The binder covers a largely helical surface of an ArnR1-like winged helix-turn-helix domain-containing protein, where hydrophobic side chains lie beside polar and charged ones. Every structure and outcome here is computed, and none comes from a binding measurement.

Target: MSKDEDSFENESHDDLKYLLGEIGIDILLAIDSGAKNFKTIQIFTGCSISCIKGRIPVLLELDLIYKNNNDYFLTEKGIDFKKEMKNETK

Starting nanobody: QVQLQESGGGLVQAGGSLRLSCAASGSSIRNLAVGWYRQAPGKQREFVAISRRDLTNYAGSVKGRFTISRDNAKNTVYLQMNSLEPEDTAVYYCNVYRSRLHYWGQGTQVTVSA

In silico complex, binder last:
Amino acid sequence: MSKDEDSFENESHDDLKYLLGEIGIDILLAIDSGAKNFKTIQIFTGCSISCIKGRIPVLLELDLIYKNNNDYFLTEKGIDFKKEMKNETK
Amino acid sequence: QVQLQESGGGLVQAGGSLRLSCAASGSSIRNLAVGWYRQAPGKQREFVAISRRDLTNYAGSVKGRFTISRDNAKNTVYLQMNSLEPEDTAVYYCNVYRSRLHYWGQGTQVTVSA
Repeated sequence: MSKDEDSFENESHDDLKYLLGEIGIDILLAIDSGAKNFKTIQIFTGCSISCIKGRIPVLLELDLIYKNNNDYFLTEKGIDFKKEMKNETK
Repeated sequence: QVQLQESGGGLVQAGGSLRLSCAASGSSIRNLAVGWYRQAPGKQREFVAISRRDLTNYAGSVKGRFTISRDNAKNTVYLQMNSLEPEDTAVYYCNVYRSRLHYWGQGTQVTVSA
């Protein structure tokens, strides 16, 4: 059975960490810190444009971020996940 | 831990210029996001400018008047402020975003008189 059938709404935080990787987490946390578009995400994270373009669709599909006009924002799910990631920085 | 020391603030008449400096220590800023924020009395801290290597971004209210630059050899970031207006009066803070965290300097006061 494919994990895609139910996966994105039911993922644990450990599942999200695996699916995102460190770069995906960096991008999410940069958006939380004020990076709103590809240019500012690149400034905050130092990631290449091609890397960011590869990860933004994953963040959108997992419902961790949403797009309004040209800017990205955390969803409620994204906010919950970011709180766990900040607790783990210790 | 990166430590930040701002300097260059002061009193200037409207239309004047100032250059702020942010000297960093404890880590190289060459590959870090370094920027400037400001806070006027009774207001929330607001974004002014940010730089990483050759990339820059500015708040709309300062675009065209302020220029962020860096000198990696001195581990220092600058904010050149031209055509200053009384509304630019604030404490200006240097900021480094590194490892998912913000690091702040103590701030330098800029006062623009009419």

Numbering is sequential along each chain, and residues belong to the nanobody unless marked as the target's. Each mutant is built on and compared with the incumbent, the best design so far.

## Mutant 1

Problem: Arg52 in CDR2 hydrogen-bonds to the backbone of target Ile43 and Phe44. Tyr97 in CDR3 rests against target Ser33 and Phe44. What happens with histidine in place of Arg52 and tryptophan in place of Tyr97?

Solution: Predicted affinity falls sharply, and no reliable binding pose emerges. Histidine may lack the reach, or tryptophan may be too bulky.

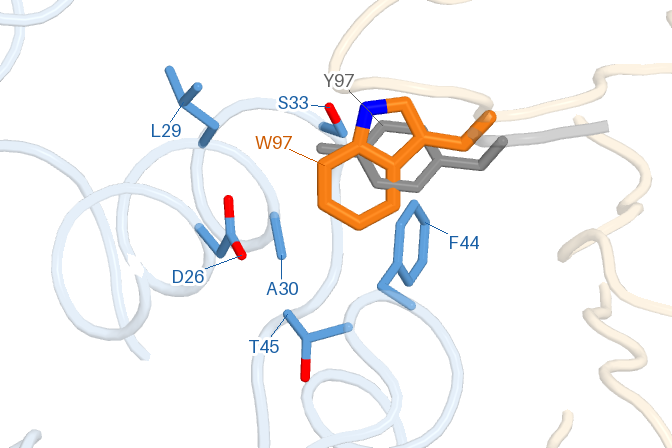
Tryptophan in place of Tyr97 near target Ser33 and Phe44, with the old side chain gray, the new orange and target residues blue. Only one of the repeated predictions is pictured each time, with dashes for its possible hydrogen bonds; only those that persist from model to model count as bonds in the text.

## Mutant 2

Problem: Arg100 in CDR3 forms salt bridges with target Glu22 and Asp26 and lies along target Ile25 and Leu29. What follows from tyrosine in place of Arg100 and lysine in place of Tyr97, the neighbor of target Phe44?

Solution: The predicted effect is negative, and the pose is uncertain. Moving the positive charge away from the acids and toward a hydrophobic patch probably suits neither site.

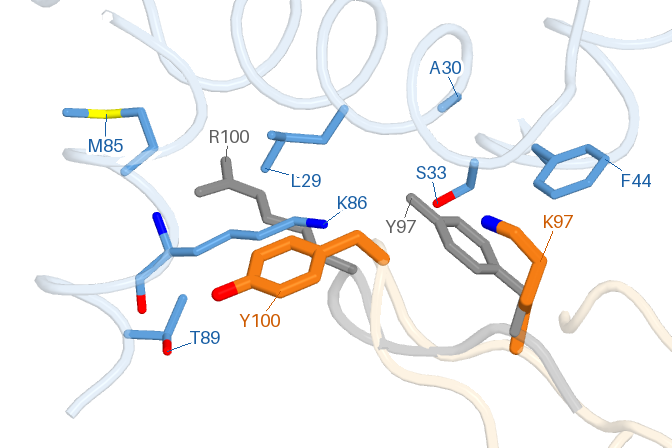
Tyrosine in place of Arg100 and lysine in place of Tyr97, overlaid on the earlier pose near target Leu29 and Phe44.

## Mutant 3

Problem: Arg52 bonds to the target backbone, while Arg53 has no steady contact. How do lysine in place of Arg52 and tyrosine in place of Arg53 fare?

Solution: Computed binding is about level, so the incumbent stays. Lys52 only grazes target Ile43, and Tyr53 makes no lasting contact. New framework contacts may compensate: Tyr37 bonds to the backbone of target Ser33, and Phe47 meets target Gly34 and Thr40.

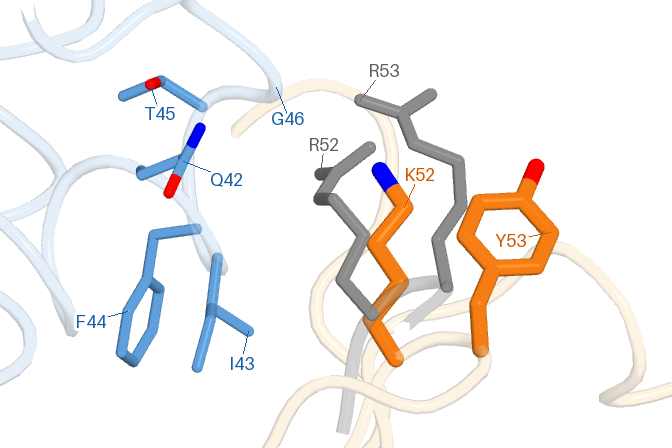
Lysine in place of Arg52 and tyrosine in place of Arg53, with target Ile43 and Phe44.

## Mutant 4

Problem: Tyr97 touches target Phe44, and Arg100 pairs with the target's acids. What about lysine in place of Tyr97 and asparagine in place of Arg100?

Solution: A large predicted loss follows, with no dependable pose. Losing both an aromatic contact and the salt bridges is the likely cause.

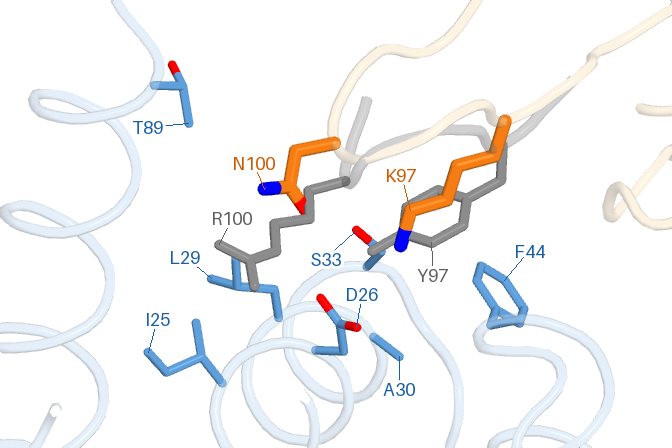
Lysine in place of Tyr97 and asparagine in place of Arg100, overlaid on the earlier pose near target Asp26 and Phe44.

## Mutant 5

Problem: Asn31 in CDR1 has no steady contact, and His102 in CDR3 brushes target Ser33 and Phe44. What do glycine in place of Asn31 and asparagine in place of His102 do?

Solution: This mutant is expected to be a weaker binder. Asn102 gains a hydrogen bond to target Ser33 and Gly31 stays uninvolved, so the contacts leave the loss unexplained.

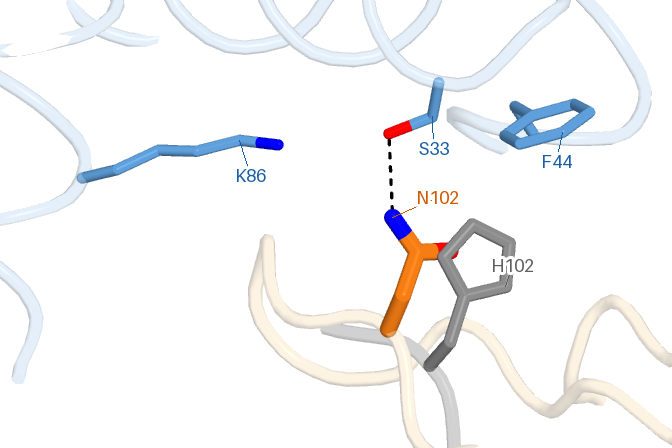
Asparagine in place of His102, near target Ser33 and Phe44.

## Mutant 6

Problem: Leu55 in CDR2 leans on target Gln42 and Ile43, and Arg100 reaches target Glu22 and Asp26. What comes of isoleucine in place of Leu55 and asparagine in place of Arg100?

Solution: Computed binding goes down. Ile55 keeps leucine's contacts and adds target Lys39, but Asn100 retains only target Leu29. The missing salt bridges are the likelier cause.

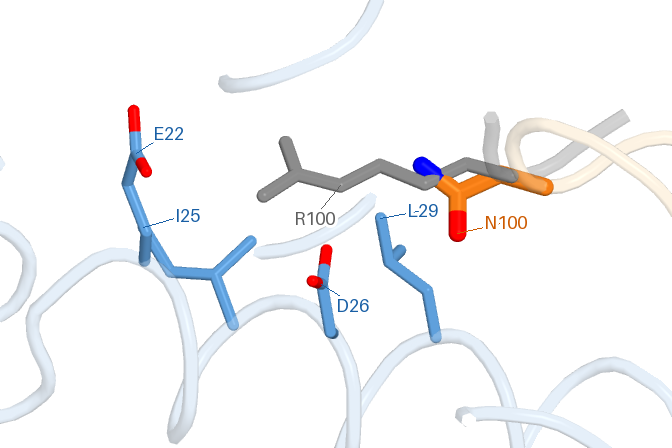
Asparagine in place of Arg100, near target Glu22, Asp26 and Leu29.

## Mutant 7

Problem: Arg52 and Tyr97 both contact target Phe44. How does the design respond to isoleucine in place of Arg52 and leucine in place of Tyr97?

Solution: The predicted effect is strongly negative, with no settled pose. Isoleucine's side chain cannot hydrogen-bond, and leucine may pack less well than a ring.

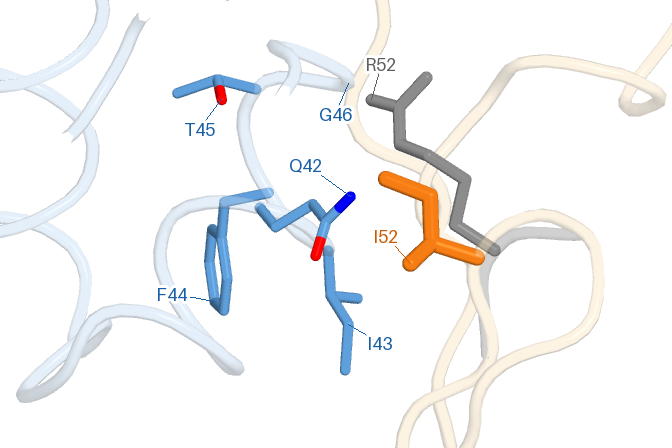
Isoleucine in place of Arg52, overlaid on the earlier pose near target Ile43 and Phe44.

## Mutant 8

Problem: Ala33 in CDR1 sits against target Ile43, and Tyr97 against target Phe44. What results from lysine in place of Ala33 and tryptophan in place of Tyr97?

Solution: Predicted affinity falls steeply, and the pose is unresolved. Two larger side chains, one charged, may crowd this hydrophobic patch.

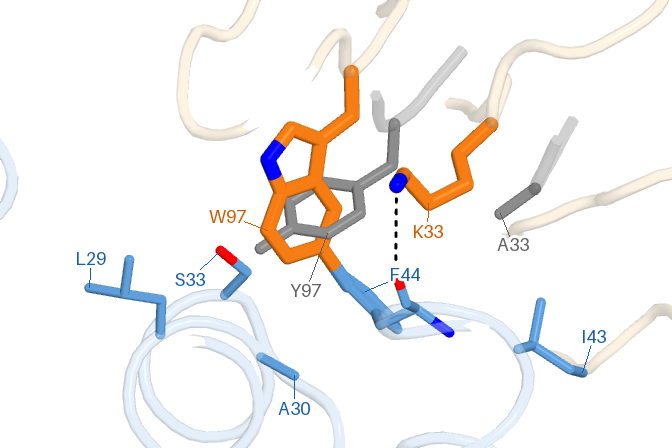
Lysine in place of Ala33 and tryptophan in place of Tyr97, near target Ile43 and Phe44.

## Mutant 9

Problem: Neither Arg53 in CDR2 nor Leu101 in CDR3 steadily touches the target. What happens with glycine in place of Arg53 and glutamine in place of Leu101?

Solution: The result is a predicted gain, and both changes enter the incumbent. Gly53 has no steady contact, and Gln101 merely brushes target Thr89 and Lys90. Loop flexibility or a more polar edge might help, but the contacts explain little.

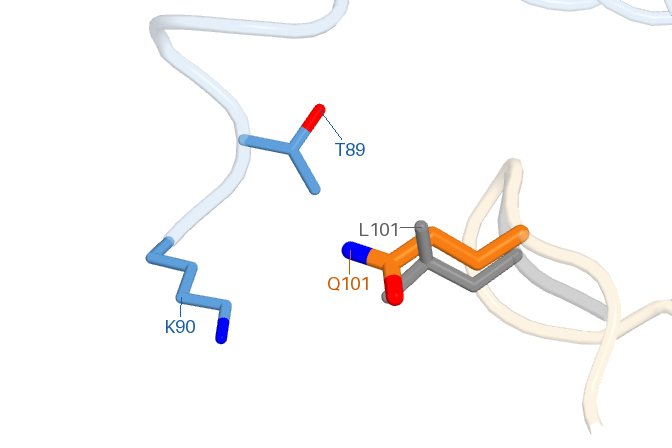
Glutamine in place of Leu101, near target Thr89 and Lys90.

## Mutant 10

Problem: Leu55 touches target Gln42 and Ile43, and Asn57 in CDR2 touches target Thr40. How do asparagine in place of Leu55 and arginine in place of Asn57 fare?

Solution: Predicted affinity falls. Asn55 keeps only target Ile43, while Arg57 meets target Ile43 and Lys39. Repulsion from that lysine plausibly adds to the lost packing.

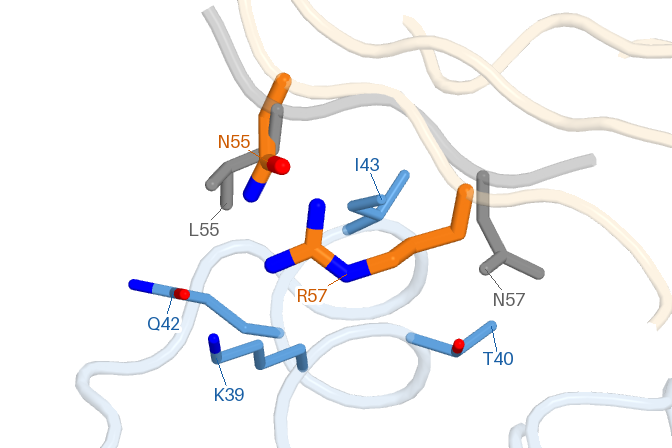
Asparagine in place of Leu55 and arginine in place of Asn57, near target Lys39 and Ile43.

## Mutant 11

Problem: Arg52 bonds to the target backbone, and Arg100 to its acids. What about glutamine in place of Arg52 and leucine in place of Arg100?

Solution: A much weaker binder is expected, and no trustworthy pose appears. Leucine cannot form salt bridges, and glutamine may not reproduce arginine's hydrogen bonds.

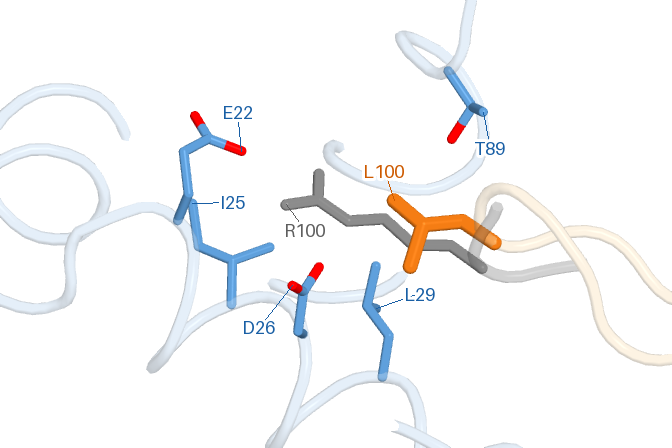
Leucine in place of Arg100, overlaid on the earlier pose near target Glu22 and Asp26.

## Mutant 12

Problem: Ser51 in CDR2 grazes target Ile43, and Tyr97 lies on target Phe44. What follows from tyrosine in place of Ser51 and aspartate in place of Tyr97?

Solution: Computed binding goes far down, and the nanobody docks differently. Tyr51 has no steady contact, while Asp97 bonds to target Ser12 near the like-charged target Asp15. Aspartate probably suits the original hydrophobic site poorly.

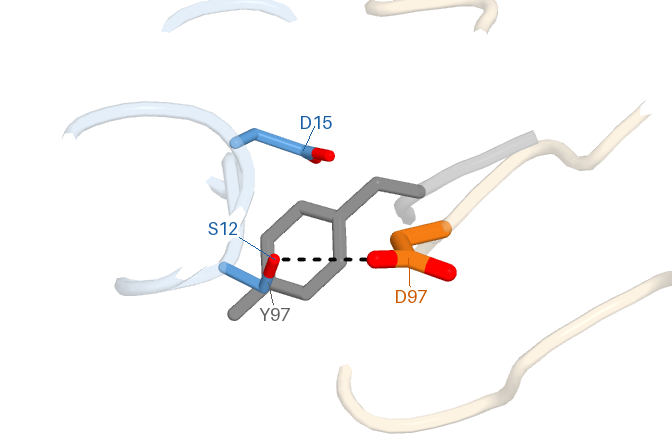
Aspartate in place of Tyr97 near target Ser12 and Asp15, with the old binder overlaid on the new pose.

## Mutant 13

Problem: Ile50 in CDR2 presses on target Ile43 and Phe44, and Tyr97 on target Ser33 and Phe44. What do tyrosine in place of Ile50 and tryptophan in place of Tyr97 do?

Solution: The predicted loss is large. Yet both keep their contacts, Trp97 adds target Leu29 and Ala30, and Tyr37 bonds to target Ser33. Crowding is possible, though the contacts do not show it.

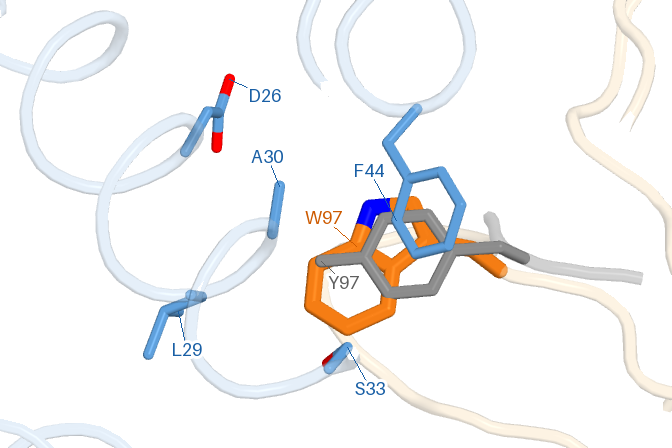
Tryptophan in place of Tyr97, near target Leu29, Ala30 and Phe44.

## Mutant 14

Problem: Ser51 skims target Ile43, and Asn57 rests on target Thr40. What comes of threonine in place of Ser51 and glycine in place of Asn57?

Solution: Predicted affinity rises greatly, and both changes join the incumbent. The new residues touch the target only lightly. Tyr37, however, bonds to the backbone of target Ser33, and Phe47 meets target Gly34 and Phe44. Ala33 leaves target Ile43, and Tyr97 leaves target Ser33. Glycine may let the framework settle closer, though threonine could also contribute.

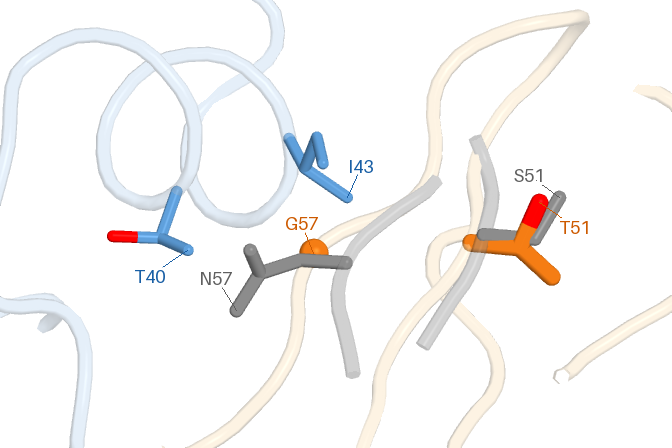
Threonine in place of Ser51 and glycine in place of Asn57, near target Thr40 and Ile43.

## Mutant 15

Problem: Arg52 bonds to the target backbone, and Leu55 covers target Gln42 and Ile43. What results from proline in place of Arg52 and lysine in place of Leu55?

Solution: The predicted effect is heavily negative, leaving the pose in doubt. Proline donates no hydrogen bonds and may distort CDR2.

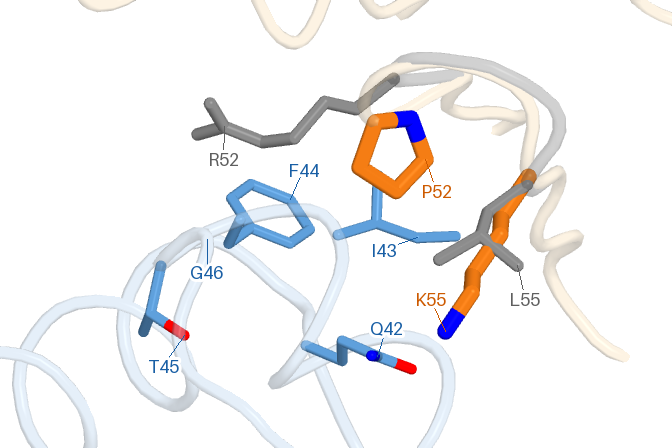
Proline in place of Arg52 and lysine in place of Leu55, overlaid on the earlier pose near target Gln42 and Ile43.

## Mutant 16

Problem: Leu55 lies against target Gln42 and Ile43, and Gly57 grazes target Thr40 and Ile43. What happens with lysine in place of Leu55 and leucine in place of Gly57?

Solution: Computed binding drops sharply. Both positions keep their partners, but the Tyr37 and Phe47 contacts vanish. Ala33 and Tyr97 regain their earlier contacts, and His102 bonds to the backbone of target Ser33. Leucine's bulk may undo the closer fit, although lysine could share the blame.

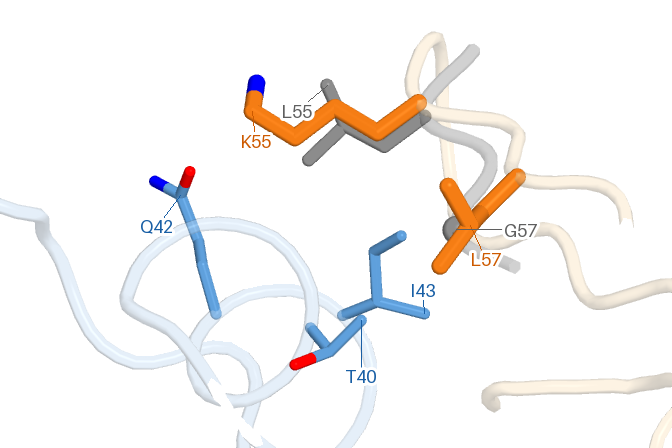
Lysine in place of Leu55 and leucine in place of Gly57, near target Thr40, Gln42 and Ile43.

## What the target wants

Mutant 14 is the best design, carrying Thr51, Gly53, Gly57 and Gln101. It is expected to be a much stronger binder than the start, and its modelled interface is confident.

Final nanobody: QVQLQESGGGLVQAGGSLRLSCAASGSSIRNLAVGWYRQAPGKQREFVAITRGDLTGYAGSVKGRFTISRDNAKNTVYLQMNSLEPEDTAVYYCNVYRSRQHYWGQGTQVTVSA

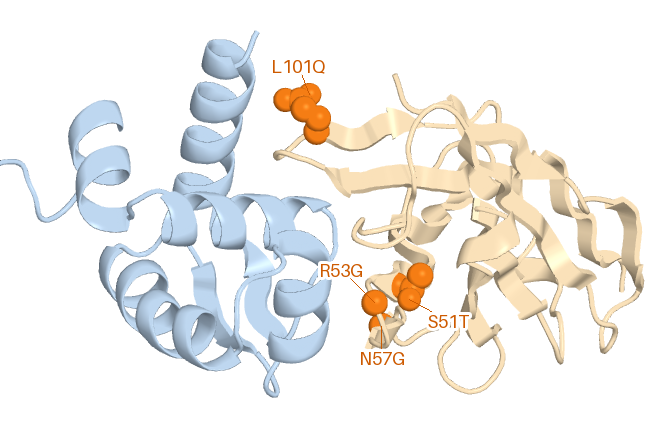
The final complex, with the target pale blue, the binder pale orange and changed side chains as orange spheres.

Changes came in pairs, so preferences at single positions are inferences. The predictions favor hydrophobic cover for target Ile43 and Phe44, supplied by Phe47, Ile50, Leu55 and Tyr97. They favor arginine at 100 for target Glu22 and Asp26, and a long, positive side chain at 52, where arginine bonds to the target backbone. Tyr37 and His102 add hydrogen bonds to target Ser33, and the backbone of Thr56 bonds to target Lys39.

The predictions also favor keeping position 57 tiny. They argue against replacing Tyr97, removing the charge at 100, adding bulk at 33 or 50, and bringing positive charge near target Lys39.